The target is an AA1-like domain-containing protein from Pleosporineae.

Target sequence: MRFSAAILALAASASAVAVPRAGGDYWDVSVSTYDDSSIVTTVSAHFHSEANPDNSRFGSRFTCIIDDKPTPNWCDHNGVSADWDGKIVKLSQHVEKPDPATVFGEGEVVLEYSEYNKASYGYGTIQVSKAIA

Starting minibinder: DEKDEIFSNIMIYNPEAAKTFVRAFRRVAEQPPSDLTEADLEAALAELRGVPGLSDEELAVLLEKFRELFERRISQ

Co-folded model of the target and the binder:
Amino acid sequence: MRFSAAILALAASASAVAVPRAGGDYWDVSVSTYDDSSIVTTVSAHFHSEANPDNSRFGSRFTCIIDDKPTPNWCDHNGVSADWDGKIVKLSQHVEKPDPATVFGEGEVVLEYSEYNKASYGYGTIQVSKAIA
Amino acid sequence: DEKDEIFSNIMIYNPEAAKTFVRAFRRVAEQPPSDLTEADLEAALAELRGVPGLSDEELAVLLEKFRELFERRISQ
Repeated sequence: MRFSAAILALAASASAVAVPRAGGDYWDVSVSTYDDSSIVTTVSAHFHSEANPDNSRFGSRFTCIIDDKPTPNWCDHNGVSADWDGKIVKLSQHVEKPDPATVFGEGEVVLEYSEYNKASYGYGTIQVSKAIA
Repeated sequence: DEKDEIFSNIMIYNPEAAKTFVRAFRRVAEQPPSDLTEADLEAALAELRGVPGLSDEELAVLLEKFRELFERRISQ
């Protein structure tokens, strides 16, 4: 006879903790626009990977300028990109671990107006949904 | 690195810095790369030095990021 309560609890806990990739790689994202925001939206992203923590602890933050009447969007890093359509952020980033790849993700970021800064800010978490080596 | 974090914080939390940076970037980006001169860069940097509310370290990062942007543009 098994240790029914303890073993079942551990098995259930193991099954509940069995990780889908939803909690794997993601970005924390900040979006900012301003009262004269027809000029600029900035997107800042910080990459996180539990499986490869080095990707998230060193130099994995980047900032892009998104402009509706542009010249191409500009990012302060090579190997990254961001796009913003007023609702959805789309991200890509080159990562080195475990093997070099470009990772992609997208998601909605809801902006809230700050009268203090005369600016709108949004924060979100965007899951990696695709990787291409 | 620390410079990327400093730059992102400037661009998120300092509206005047962000708007000035983008304005300067637009002026550079609207010209053919062959028309850009050192004077264009120096004018943009002077405008950025006028942004209020930056520490010496923050300003240094902002200027460095703009130089990198400018250099990338003229190397197209």

Every structure and effect on binding described here is computed, not measured.

## Trial 1

Q: What do the binder edits Tyr13His (helix 1), Asn14Pro (the following loop) and Phe25Gln (helix 2) do?

A: The modelled interaction gets stronger, making this design the incumbent, the base for further edits. His13 meets target Tyr121, whereas Tyr13 had no stable partner. Position 25 shifts from target Trp74 to Ile65, and position 14 still makes no lasting contact. No single edit can be credited.

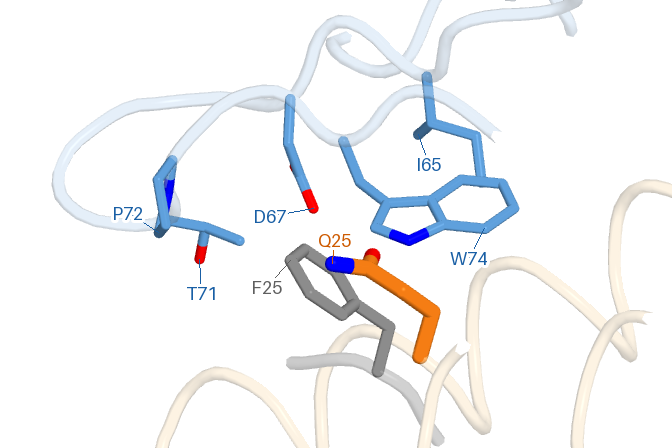
Phe25Gln, with the old side chain gray and the new orange, beside target Ile65 and Trp74 in blue. In every panel, a dashed line is a polar contact in that particular model; the discussion ignores those that don't recur across predictions.

## Trial 2

Q: How does Asp4Phe in helix 1 fare with Phe21Met and Glu30Ile in helix 2?

A: The set is predicted to be very harmful, leaving no reliable pose. Phenylalanine cannot reproduce Asp4's hydrogen bond to target His77, and methionine may fit target Ile65 and Trp74 less well than Phe21's ring. Glu30 only grazed target Thr71.

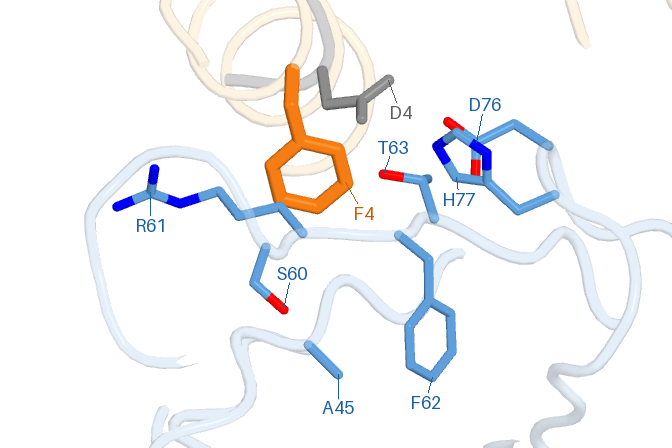
Asp4Phe, overlaid on the incumbent's pose, near target Arg61, Asp76 and His77.

## Trial 3

Q: What follows from Pro15Tyr in helix 2 plus Lys65Leu and Arg72Met in helix 4?

A: The modelled interaction gets much weaker. Leu65 loses the salt bridge to target Asp76, while Met72 still touches target Trp74 but drops hydrogen bonds to Asn78 and the Cys75 backbone. Tyr15 only brushes target Asn117, where proline packed. The missing polar links are a plausible cause.

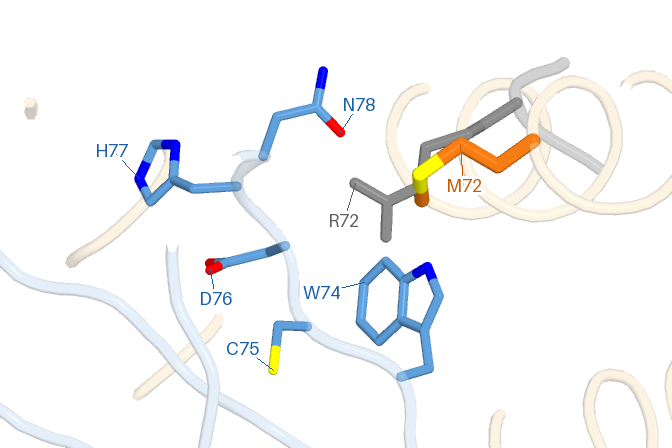
Arg72Met beside target Trp74, Cys75 and Asn78.

## Trial 4

Q: What happens with Phe7Tyr and His13Tyr in helix 1?

A: Predicted binding falls sharply, and the binder's placement becomes uncertain. Phe7 lay against target Thr63, Trp74 and Asp76, where an added hydroxyl may not fit. His13's contact with target Tyr121 may also be missed.

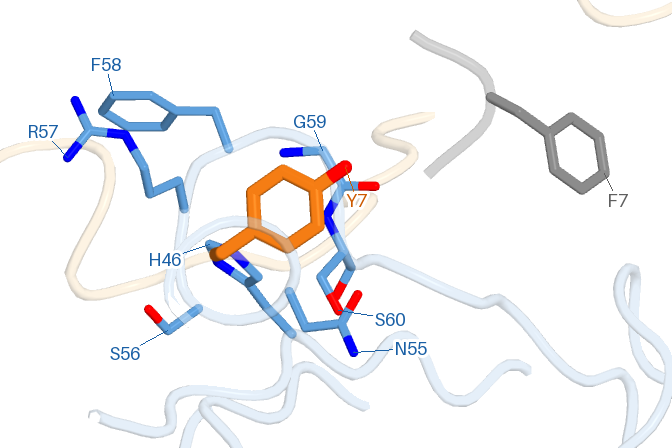
Phe7Tyr, overlaid on the incumbent's pose, with target His46, Arg57 and Phe58.

## Trial 5

Q: How do Ala18Tyr in helix 2 and Leu69Met in helix 4 perform?

A: They are predicted to be harmful. Tyr18 keeps target Tyr34, reaches Thr42 and hydrogen-bonds to the Val40 backbone, while Met69 stays on target Trp74. However, binder Met11 loses its backbone hydrogen bond to target Tyr34, and binder Ile12 leaves target Ser44, suggesting that the bulky ring displaces helix 1.

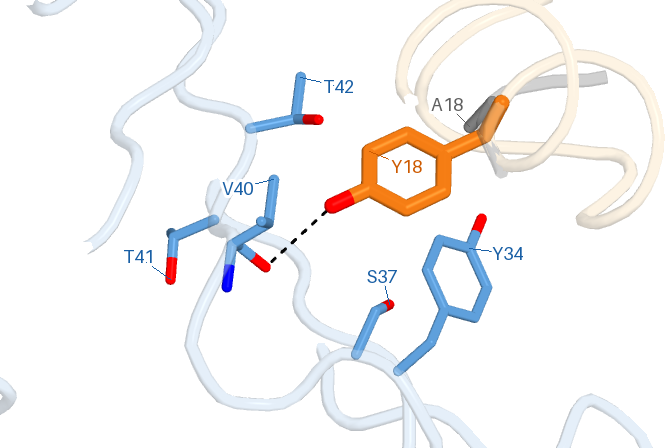
Ala18Tyr among target Tyr34, Val40 and Thr42.

## Trial 6

Q: What about Ala18Val and Arg26Phe in helix 2?

A: The modelled interaction becomes far weaker, with no dependable pose. Phenylalanine cannot replace Arg26's salt bridge to target Asp67, and branched valine may crowd target Tyr34, where alanine rested.

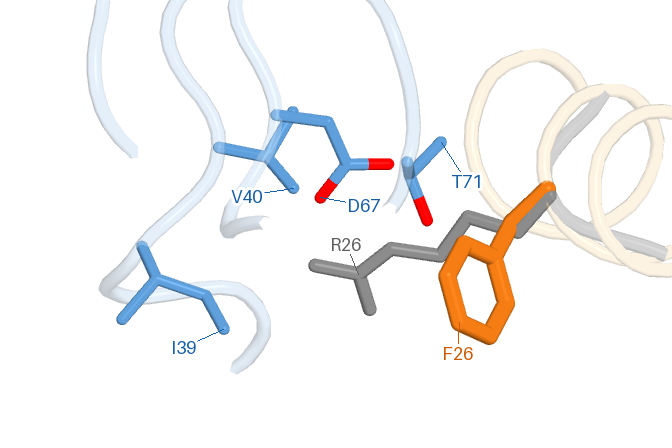
Arg26Phe, overlaid on the incumbent's pose, near target Val40 and Asp67.

## Trial 7

Q: What comes of Ser8Ala and His13Tyr in helix 1 with Gln25Tyr in helix 2?

A: Together they are predicted to be very harmful. Ser8 hydrogen-bonded to target Ser44, His13 touched target Tyr121, and Gln25 met target Ile65. Without a trustworthy new pose, the contacts cannot show which change matters.

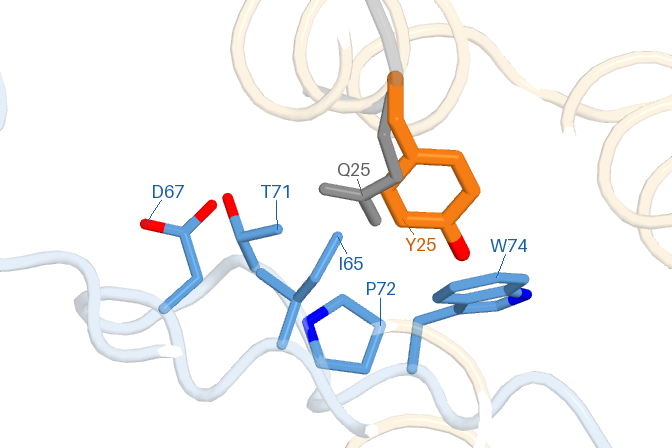
Gln25Tyr, overlaid on the incumbent's pose, near target Ile65 and Trp74.

## Trial 8

Q: How do Gln25Asn and Arg26Ser, shortening two helix 2 neighbours, fare?

A: A much weaker modelled interaction results, and no pose is convincing. The shorter side chains may fall short of their target partners, Ile65 and Asp67, and serine lacks the charge for a salt bridge.

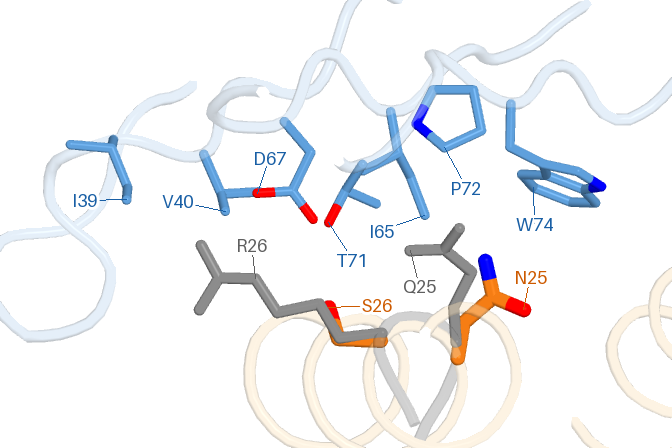
Arg26Ser and Gln25Asn, overlaid on the incumbent's pose, near target Ile65 and Asp67.

## Trial 9

Q: What do Ile12Gln in helix 1 and Leu69Met in helix 4 do?

A: The pair is predicted to be harmless but no better, so the incumbent stays. Gln12 gives up packing against target Ser44 and gains a hydrogen bond to Ser30, perhaps an even trade. Methionine, like leucine, offers target Trp74 a nonpolar surface.

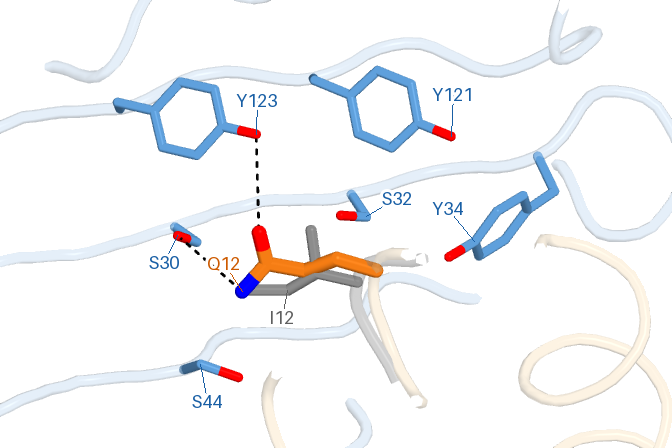
Ile12Gln beside target Ser30, Ser32 and Ser44.

## Trial 10

Q: What happens when Glu5Tyr in helix 1 accompanies Arg26Ser in helix 2?

A: The modelled interaction weakens greatly, leaving the pose unresolved. Glu5 lay against positively charged target Arg61, and Arg26 paired with target Asp67. Losing complementary charges probably hurts, though neither edit is tested alone.

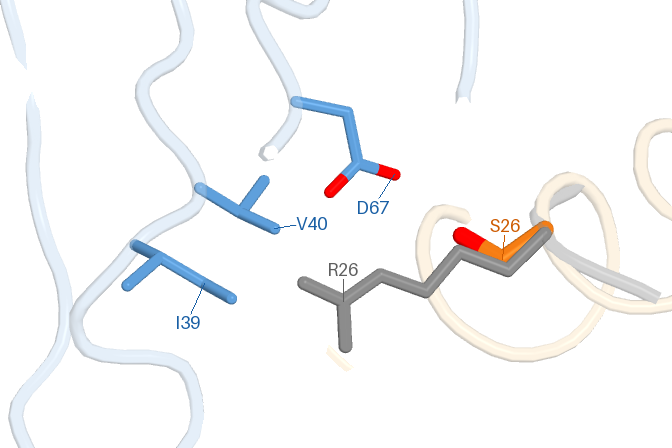
Arg26Ser, overlaid on the incumbent's pose, near target Ile39, Val40 and Asp67.

## Trial 11

Q: How do Ser8Ala and Ile12Leu in helix 1 perform?

A: They are predicted to be helpful, and both carry into the new incumbent. Ala8 rests against target Arg61 in place of serine's hydrogen bond to Ser44. Leu12 keeps target Ser30 and Ser44, adds Thr42, and hydrogen-bonds through its backbone to Ser32. Leucine branches farther from the backbone than isoleucine, which, together with the small alanine, may seat the helix better on the target's strands.

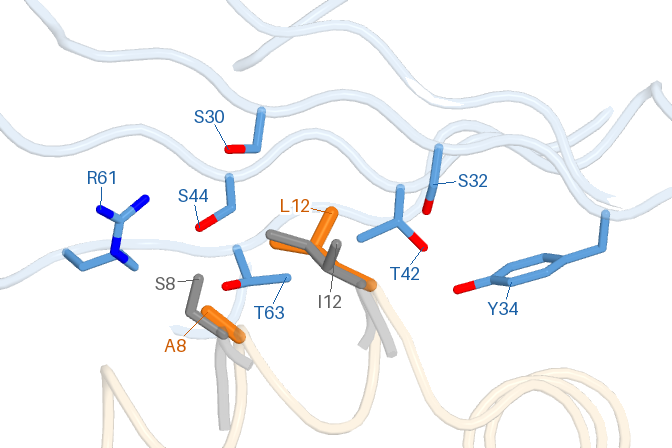
Ile12Leu and Ser8Ala with target Ser30, Ser32, Thr42, Ser44 and Arg61.

## Trial 12

Q: What follows from Asp4Leu and Leu12Val in helix 1 plus Leu69Tyr in helix 4?

A: The modelled interaction gets much weaker. Val12 only skims the target serines that leucine engaged, probably because it is too short. Leu4 loses the hydrogen bond to target His77. Tyr69 stays on target Trp74, but binder Lys65's salt bridge to target Asp76 disappears.

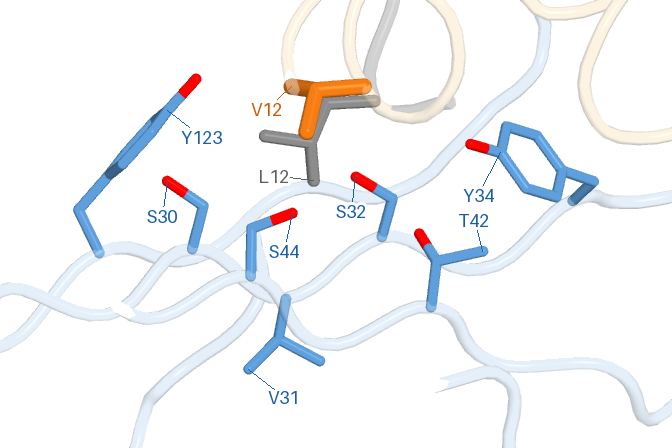
Leu12Val facing target Ser30, Ser32 and Ser44.

## Trial 13

Q: What about Phe7Gln in helix 1 and Arg72Ser in helix 4?

A: Severe harm is predicted, and the binder cannot be placed reliably. The edits remove the ring lying against target Thr63, Trp74 and Asp76 and the long side chain reaching the target's Cys75 backbone. Either loss could be responsible.

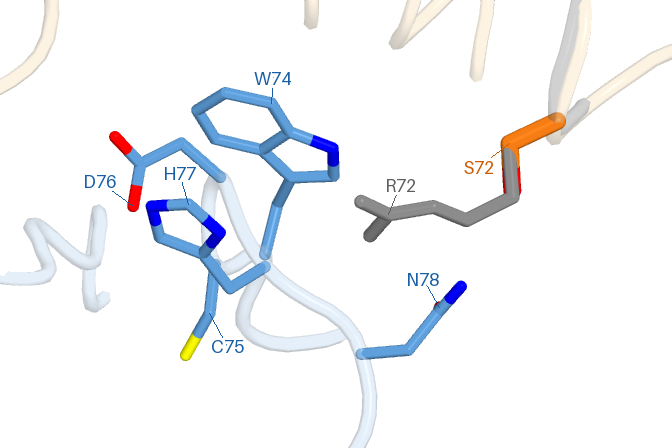
Arg72Ser, overlaid on the incumbent's pose, near target Trp74 and Cys75.

## Trial 14

Q: What comes of Phe7Tyr and Leu12Ile in helix 1 with Phe21Ala in helix 2?

A: The modelled interaction is far weaker, with no settled pose. Both phenylalanines touched target Trp74, so making one more polar and truncating the other may break up a hydrophobic cluster. Restoring isoleucine may also forfeit leucine's contact with target Thr42.

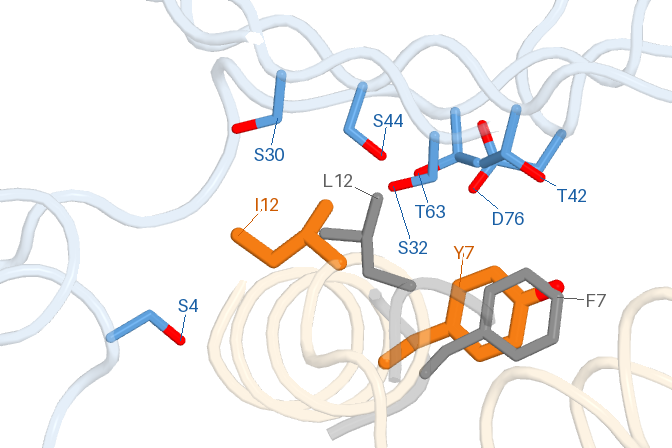
Leu12Ile and Phe7Tyr with target Ser30, Thr42, Ser44 and Thr63.

## Trial 15

Q: How do Asn9Arg in helix 1 and Arg72Gln in helix 4 fare?

A: The pair is predicted to be harmful. Neither residue at position 9 holds a target contact. Gln72 hydrogen-bonds to target Trp74 instead of the Cys75 backbone, and binder Met11 loses its backbone bond to target Thr42. A new backbone bond between binder Asp1 and target Phe58 apparently cannot compensate.

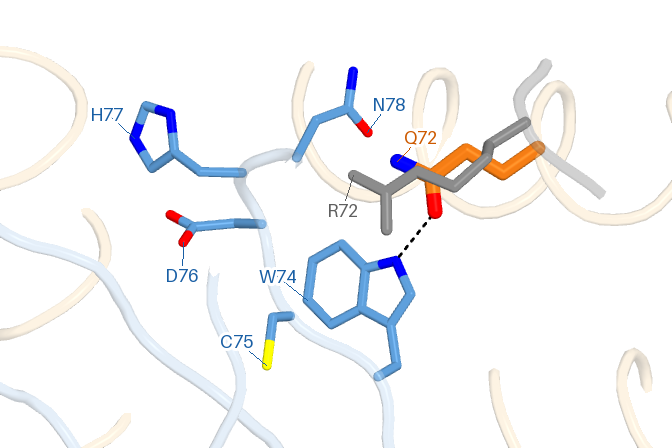
Arg72Gln beside target Trp74 and Cys75.

## Trial 16

Q: What happens with Leu69Met and Arg72Gln in helix 4?

A: The modelled interaction gets weaker. Met69 keeps target Trp74, while Gln72 again swaps the target's Cys75 backbone for Trp74. Since Leu69Met appeared in a harmless pair earlier, losing arginine is the likelier cause.

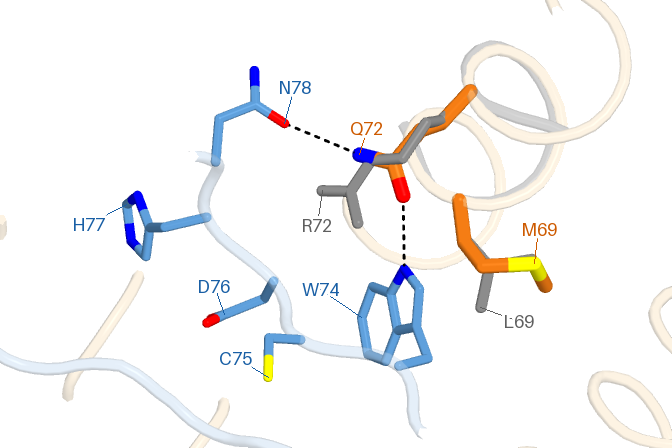
Arg72Gln and Leu69Met beside target Trp74 and Cys75.

## What the predictions favor

The best design comes from trial 11 and carries Ser8Ala, Ile12Leu, Tyr13His, Asn14Pro and Phe25Gln. It has a confident pose and a far stronger modelled interaction than the start.

Final sequence: DEKDEIFANIMLHPPEAAKTFVRAQRRVAEQPPSDLTEADLEAALAELRGVPGLSDEELAVLLEKFRELFERRISQ

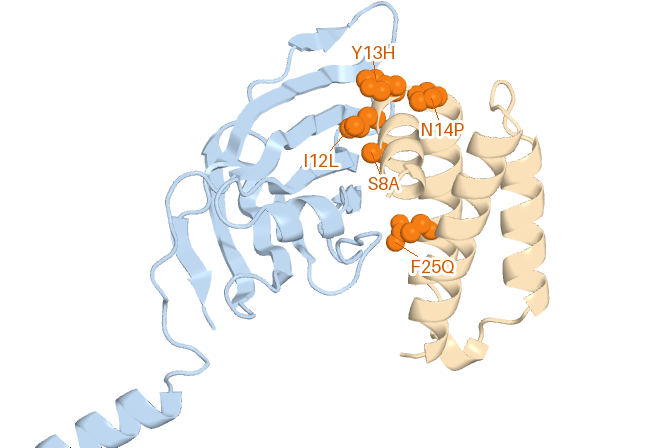
The final complex, with the target pale blue, the binder pale orange and the changed side chains as orange spheres.

The predictions favor a hydrophobic centre: binder Phe7, Phe21 and Leu69 around target Trp74, with binder Met11 and Val22 on target Ile65. Beside it, they favor leucine at position 12 paired with alanine at 8, and a small residue at 18 against target Tyr34.

Around that centre, they favor complementary charges, with binder Glu5, Lys19, Arg26 and Lys65 pairing with target Arg61, Asp36, Asp67 and Asp76, respectively. Binder Asp4 and Arg72 add hydrogen bonds to target His77 and the Cys75 backbone.

Because the edits came in groups, the warnings are inferences: avoid removing the charges at binder positions 4, 26, 65 and 72, replacing Phe7 or Phe21, enlarging Ala18, returning His13 to tyrosine, or shortening Leu12 to valine.